Biochemist: A histidine sits in the middle of this binding site, with arginines around it. The target is a putative PTS system fructose-specific EIIA component from Nocardioides, and in this family such a histidine typically carries the phosphate. The binder is an 88-residue minibinder.

Target: MTDEQQPVTTPDLVDLHCEATDQSTVVDALLGLLEGAGRLRDADACRTDLMAREAIGSTVIPGGVAIPHARTAGVDVPTVAVLRLSEPVAWSAGAGPVDVVLGLFTPAGDSDGYLKLLAALTRSVVARLPRDLRDAGSAREAAAMVQRGVGKL

Starting binder: HNELERDRRRRRRRRRRRNRRDETEDEILDELDKKFDKMFKPFEEFFKKNEKGPPNNKPPKDPEDDTITIIDQLFFKLLQQLMEALQQ

Here is the predicted structure of the unmutated complex.
């Protein structure tokens, strides 16, 4: 009963003081959060699939947010990792700077869940989520904000 | 005495300006919400015809998986264009 429906974001998946300085180190930080929260099945798969998605079109949203995302065999449950960067990062050529990163990882083969989570997360990002995350005082607050935005399935 | 009144009036003006921004943002967010629903409804109907996607044996070359990648790309492009227009 207890572990059948895991939240997509927990406080362990949040870093509000991330010191990453470029896209590559942001990805390292995202994978580190997944590992520390017990969400990472295969780091190489996650990195490969995330970078493959980013290569077909930047996931930067105007207003300083990037949403790197992938369907990947590297996770077993849908997961959103949250980074608030201490300094804005140039994400890619012509894209950025960003100071809020929301990494979305969903299991391979869950196409319906993938699109629903992506839609819900982006809807929150165009609304108030980035402002609220910049003002968040704790990982618990930030995780609750994200979970409310995407947990409505 | 007069200084306290000016300070209270300045604080009221700042609060009123913040309240107007929030109300305007709520109206914009309501419009974005409707546009999201219209944008996603046809895709949601399309995926219901395929239930919850194909079996996991051969997903990479499944036409549904290619369609999902195209939808993802198109969705982000439209979203980025919308957000750029709203921030001008």
């Amino acid at each position: 009963m207890t572990d059948e429906q895991q939240p997509v974001t927990t406080p362990d998946l949040v870093d509000l003081h991330c010191e990453a300085t470029d896209q590559s180190t942001v990805v390292d930080a995202l994978l580190g959060l997944l590992e520390g929260a017990g969400r990472l099945r295969d780091a190489d798969a996650c990195r490969t699939d995330l970078m493959a998605r980013e290569a077909i079109g930047s996931t930067v949203i105007p207003g300083g947010v990037a949403i790197p995302h992938a369907r990947t065999a590297g996770v077993d449950v849908p997961t959103v990792a949250v980074l608030r960067l201490s300094e804005p990062v140039a994400w890619s050529a012509g894209a950025g700077p960003v100071d809020v990163v929301l990494g979305l990882f969903t299991p391979a083969g869950d196409s319906d869940g993938y699109l629903k989570l992506l839609a819900a997360l982006t809807r929150s990002v165009v609304a108030r989520l980035p402002r609220d995350l910049r003002d968040a005082g704790s990982a618990r607050e930030a995780a609750a904000m994200v979970q409310r935005g995407v947990g409505k399935l | 005495h007069n200084e306290l009144e000016r300070d209270r009036r300045r604080r009221r003006r700042r609060r009123r300006r913040r309240n107007r921004r929030d109300e305007t943002e709520d109206e914009i967010l309501d419009e974005l919400d409707k546009k999201f629903d219209k944008m996603f409804k046809p895709f949601e109907e399309f995926f219901k015809k395929n239930e919850k996607g194909p079996p996991n044996n051969k997903p990479p070359k499944d036409p549904e998986d290619d369609t999902i990648t195209i939808i993802d790309q198109l969705f982000f492009k439209l979203l980025q264009q919308l957000m750029e227009a709203l921030q001008q």

Structural biologist: The histidine is the target's H69, with R53 and R71 nearby. R123, R128 and R131 line a neighboring helical face, beside greasy residues such as L118, A119 and V126. The binder lays two helices here: helix 1 runs acidic residues along the arginines, and helix 2 reaches towards H69. Every structure and every outcome we discuss is a model's computation, not a measurement, so whether any design really binds is unknown.

Biochemist: Trial 1 is F36V, midway along helix 1. What happens?

Structural biologist: The calculation sees no clear change, so F36 stays in the reference. F36 lies against the target's T122 and R123, while V36 only grazes R123. The binder's D26 also loses its salt bridge with R128. Perhaps valine gets by because it is still nonpolar, though smaller.

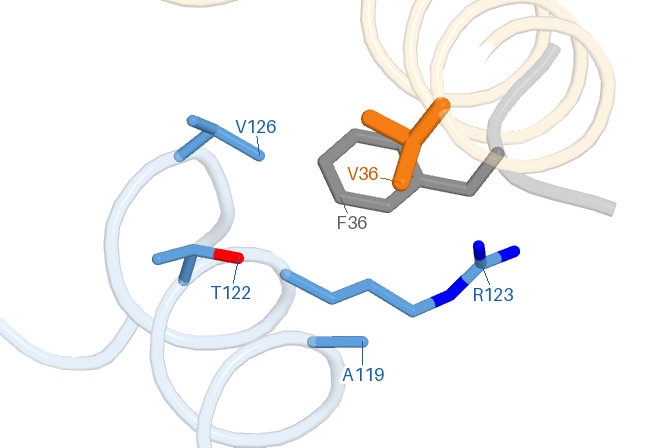
Close-up of F36V, with the old side chain in gray, the new one in orange and the target's A119, T122, R123 and V126 in blue. Throughout, dashed lines are the polar contacts of just the one model drawn; only those that persist from model to model count as bonds in the text.

Biochemist: Trial 2 is D22E, near the start of the contacting part of helix 1.

Structural biologist: It scores level with the reference, which keeps D22. That aspartate forms a salt bridge with the target's R131, and E22 makes no lasting contact. The charge is the same but the side chain is longer; the lost bridge seems to matter little to the prediction.

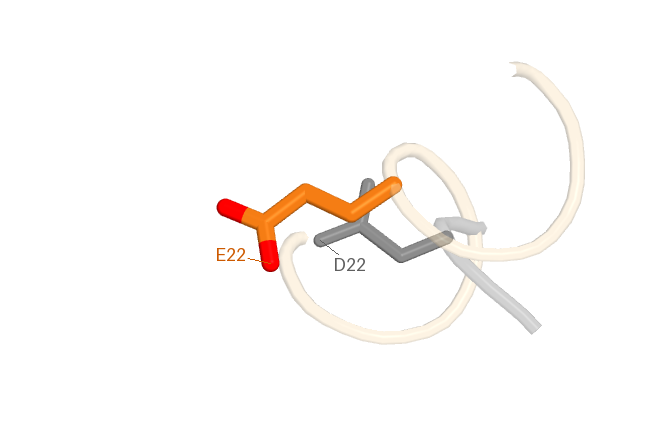
Close-up of D22E, with the old binder laid onto the new pose and no target residue close enough to be drawn.

Biochemist: Trial 3 moves to helix 2, with F76M.

Structural biologist: The predicted binding is essentially unchanged, and F76 stays. The phenylalanine touches T59, I61, I67, H69, L118 and T122 on the target; M76 keeps T59, I61 and H69. Methionine is also large and nonpolar, which may be why the narrower set of contacts costs so little.

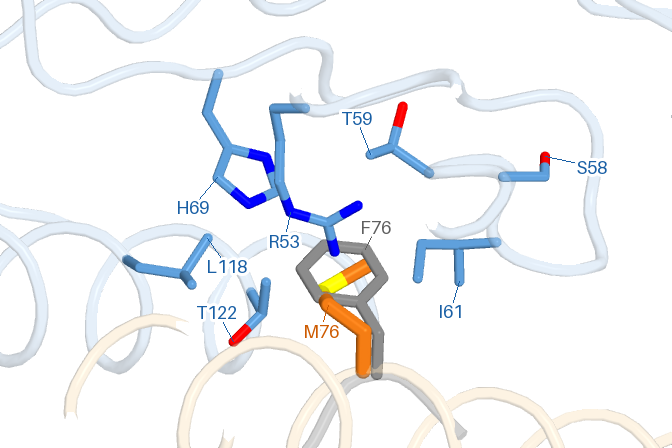
Close-up of F76M, with the target's R53, S58, T59, I61, H69, L118 and T122.

Biochemist: Trial 4 is D33E, on helix 1.

Structural biologist: This edit ranks better, and E33 enters the reference. D33 has a salt bridge with R123. E33 still lies against R123, but now touches A127 and bridges to R128 instead. The binder's D30 gains a bridge to R128 as well. The longer acid probably reaches that second arginine more easily.

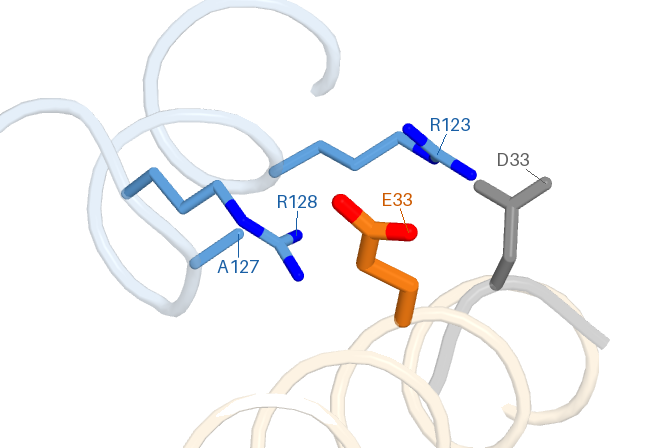
Close-up of D33E, with the target's R123, A127 and R128.

Biochemist: Trial 5 is L79A, on helix 2.

Structural biologist: It is predicted to impair binding, so L79 is retained. The leucine fills space against I61, T122 and V126 of the target, and A79 makes only slight contact with all three. The likely reason is size: alanine is too small to cover that greasy patch.

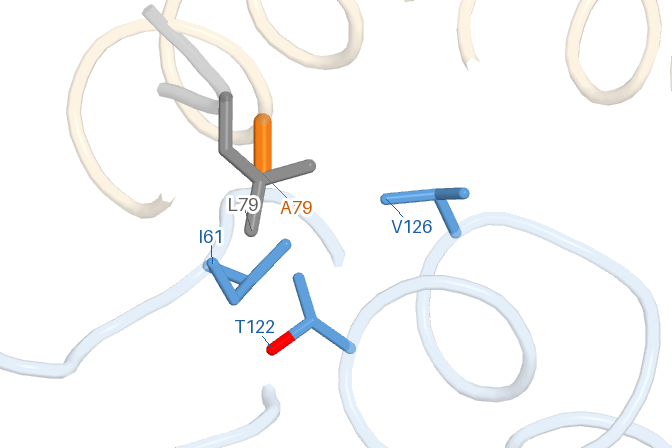
Close-up of L79A, with the target's I61, T122 and V126.

Biochemist: Trial 6 returns to position 76 with F76T.

Structural biologist: The modelled interaction gets weaker, and F76 remains. T76 gives up all the phenylalanine's contacts, including H69 and L118, for a hydrogen bond to R53 and contact with G57. The binder also shifts in its pose. A small, polar side chain is probably a poor replacement for a large nonpolar one here.

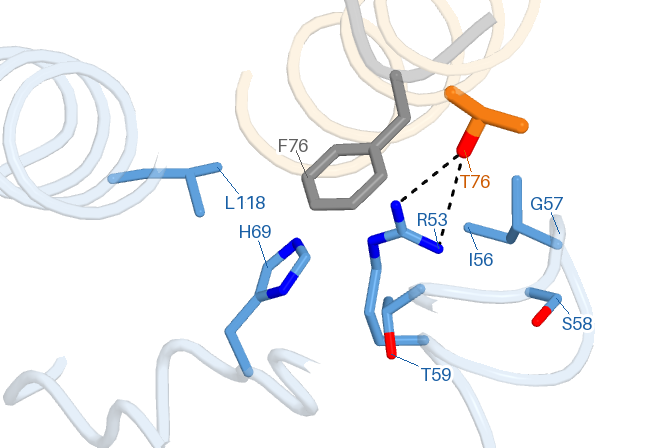
Close-up of F76T, with the target's R53, I56, G57, S58, T59, H69 and L118.

Biochemist: Trial 7 is D26E, on helix 1.

Structural biologist: The prediction barely moves, and D26 stays. D26 has a salt bridge with the target's R128; E26 keeps it, adds one with R131, and gains a hydrogen bond from its backbone to R128. The contacts look richer, yet they don't explain why the ranking fails to rise.

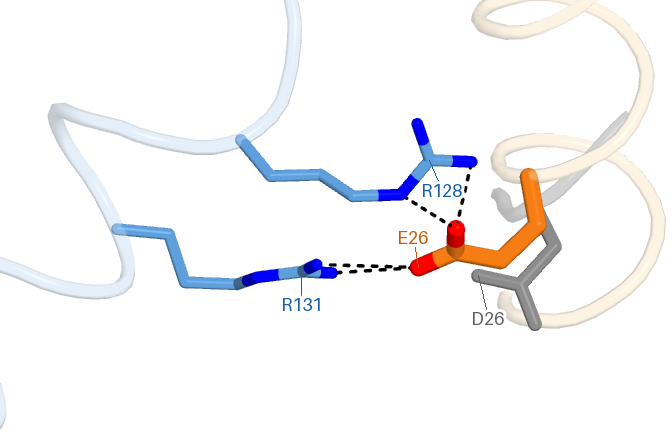
Close-up of D26E, with the target's R128 and R131.

Biochemist: Trial 8 makes two edits together: L32F on helix 1 and F76L on helix 2.

Structural biologist: The pair scores below the reference, so neither edit is kept. F32 gains contact with R123 and V126, where L32 had only grazed V126. L76 holds on to T59, H69 and L118 but loses I61, I67 and T122. That smaller reach may contribute, but the trial can't separate the two edits.

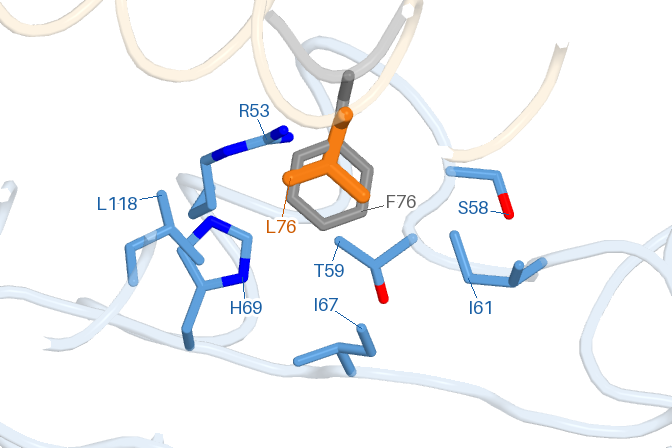
Close-up of F76L, with the target's R53, S58, T59, I61, I67, H69 and L118.

Biochemist: Trial 9 is F75V, the neighboring position on helix 2.

Structural biologist: The calculation disfavors it, and F75 stays. The phenylalanine lies against L118 and T122 of the target, while V75 just reaches T122. Valine is nonpolar too, so the loss of size is the likelier problem.

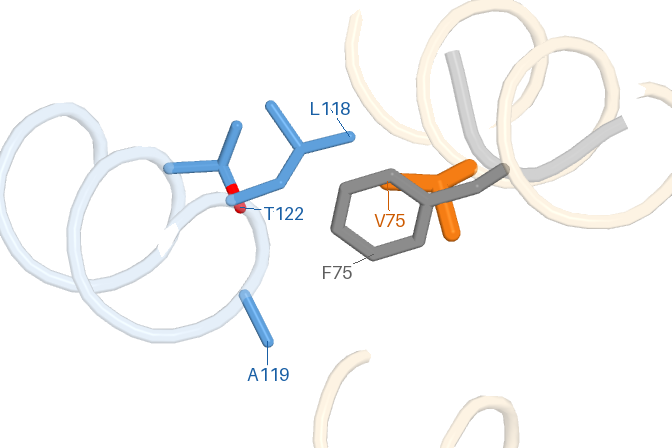
Close-up of F75V, with the target's L118, A119 and T122.

Biochemist: Trial 10 pairs L32M on helix 1 with I68T near the start of helix 2.

Structural biologist: Together they are predicted to improve binding, and both join the reference. M32 grazes V126 much as L32 did. T68 keeps the isoleucine's contacts with R71, S111, Y114 and L115 and adds a hydrogen bond to S111. Threonine's hydroxyl suits a serine neighbor, which may help, but neither edit is tested alone.

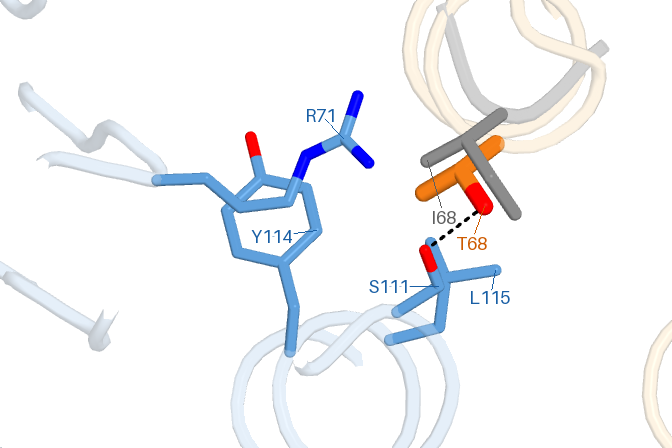
Close-up of I68T, with the target's R71, S111, Y114 and L115.

Biochemist: Trial 11 goes back to position 36 with F36Q.

Structural biologist: It ranks far worse, and F36 stays. In the current reference, F36 touches A119, T122, R123 and V126. Q36 keeps only V126, adding a side-chain hydrogen bond to its backbone. Nearby, the binder's L29 and F40 lose contacts too. Glutamine is polar and has no ring, so it probably covers this largely greasy surface poorly.

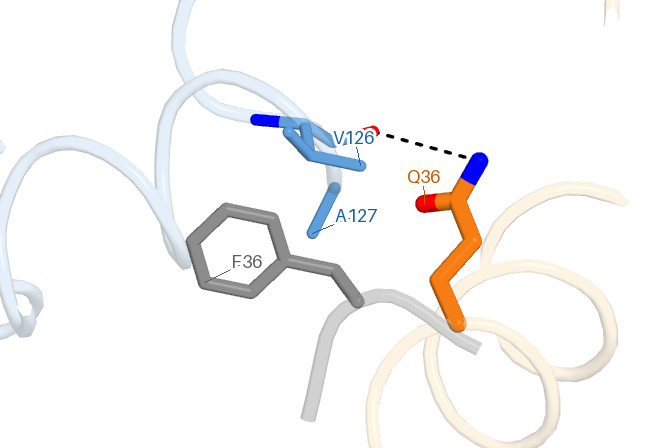
Close-up of F36Q, with the old binder laid onto the new pose and the target's V126 and A127.

Biochemist: Trial 12 combines E33L and E51D, both on helix 1.

Structural biologist: The pair comes out even with the reference, which keeps E33 and E51. L33 still touches R123 and A127 but cannot form the salt bridge with R128, and D30 loses its own. Position 51 only skims the target's D112 either way. Leucine's greasy contact may offset the lost charge, though the edits came together.

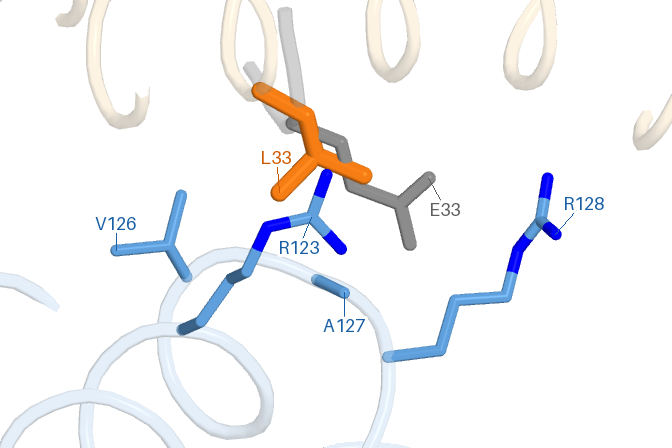
Close-up of E33L, with the target's R123, V126, A127 and R128.

Biochemist: Trial 13 is D66S, at the start of helix 2.

Structural biologist: No real difference is predicted, and D66 stays. Neither side chain makes a lasting contact with the target, which fits the flat result.

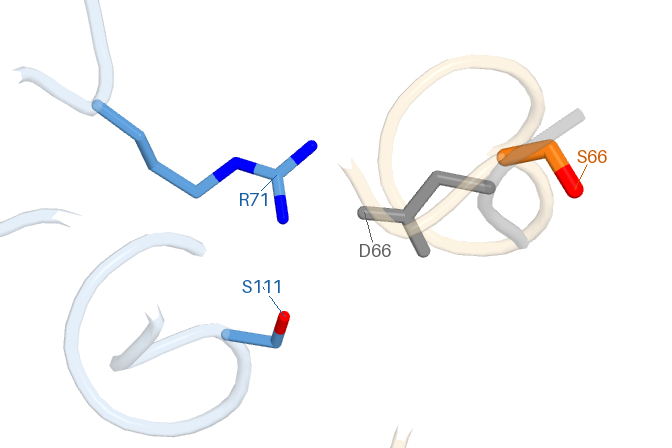
Close-up of D66S, with the target's R71 and S111.

Biochemist: Trial 14 brings back F76M, this time with M83V further along helix 2.

Structural biologist: The pair is favored by the calculation, and both edits are carried forward. M76 touches T59, H69 and L118, fewer residues than F76 did. V83 keeps all the contacts of M83: I61, P62 and V126. The binder's E84 also gains contact with P62. F76M alone made no clear difference earlier, in a different reference, so the source of the gain stays open.

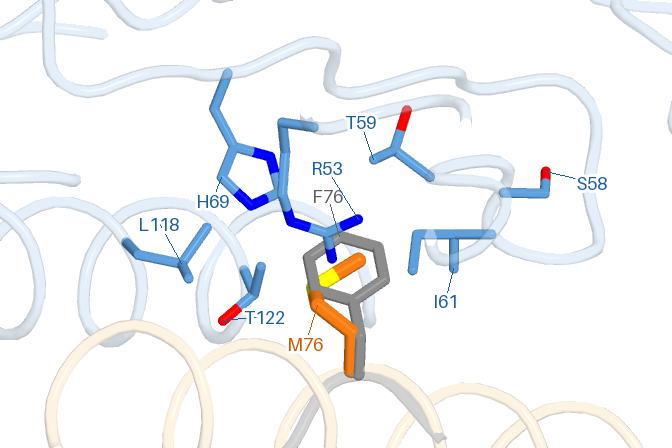
Close-up of F76M, with the target's R53, S58, T59, I61, H69, L118 and T122.

Biochemist: Trial 15 is F36H.

Structural biologist: The modelled interaction gets stronger, and H36 enters the reference. It keeps the phenylalanine's contacts with A119, T122, R123 and V126, and its side chain adds hydrogen bonds to T122 and to the backbone of A119 and R123. Histidine is both aromatic and polar, which plausibly lets it do both jobs. E33 now bridges to R123 as well as R128, while F75 loses contact with L118 and A119.

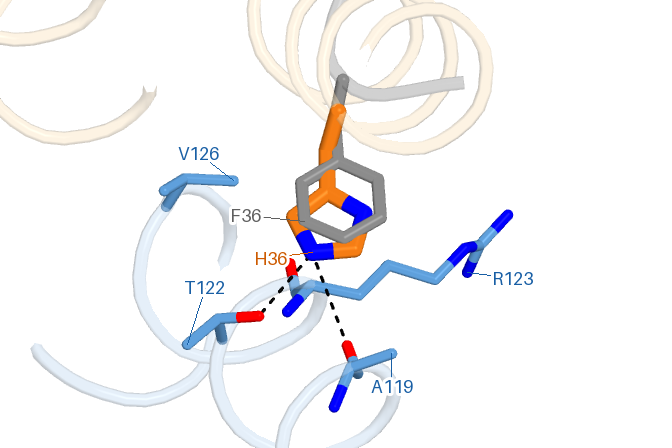
Close-up of F36H, with the target's A119, T122, R123 and V126.

Biochemist: So which design stands at the end?

Structural biologist: The last reference is the overall best, predicted to bind far better than the start. It carries L32M, D33E, F36H, I68T, F76M and M83V.

Final binder: HNELERDRRRRRRRRRRRNRRDETEDEILDEMEKKHDKMFKPFEEFFKKNEKGPPNNKPPKDPEDDTTTIIDQLFMKLLQQLVEALQQ

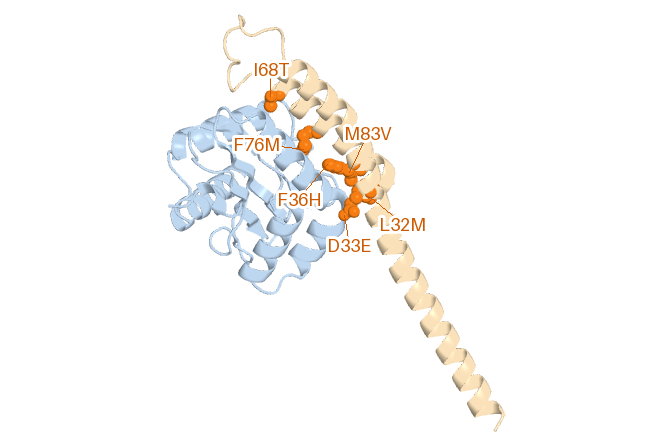
The whole final complex, with the target in pale blue, the binder in pale orange and the side chains that differ from the start as orange spheres.

Biochemist: What does this target want from a binder?

Structural biologist: On helix 1, the predictions favor a ring at position 36 that can also hydrogen-bond, against A119, T122, R123 and V126. Valine is tolerated there in the starting design, but glutamine is the change to avoid. Acids suit the arginine face, and glutamate beats aspartate at 33. No single bridge looks indispensable, though: D22E loses one at little predicted cost, and so does E33L, paired with E51D.

On helix 2, keep large nonpolar side chains at 75 and 79, and don't shrink them to valine and alanine respectively. Position 76, beside H69, accepts phenylalanine or methionine; threonine is disfavored, and leucine is doubtful, since it was tried only alongside L32F. Threonine at 68, near S111, and valine at 83, near P62, belong to favored pairs, so their own contributions remain unproven. D72, which bridges to R53 and hydrogen-bonds to H69, looks important from its contacts, but no trial changes it.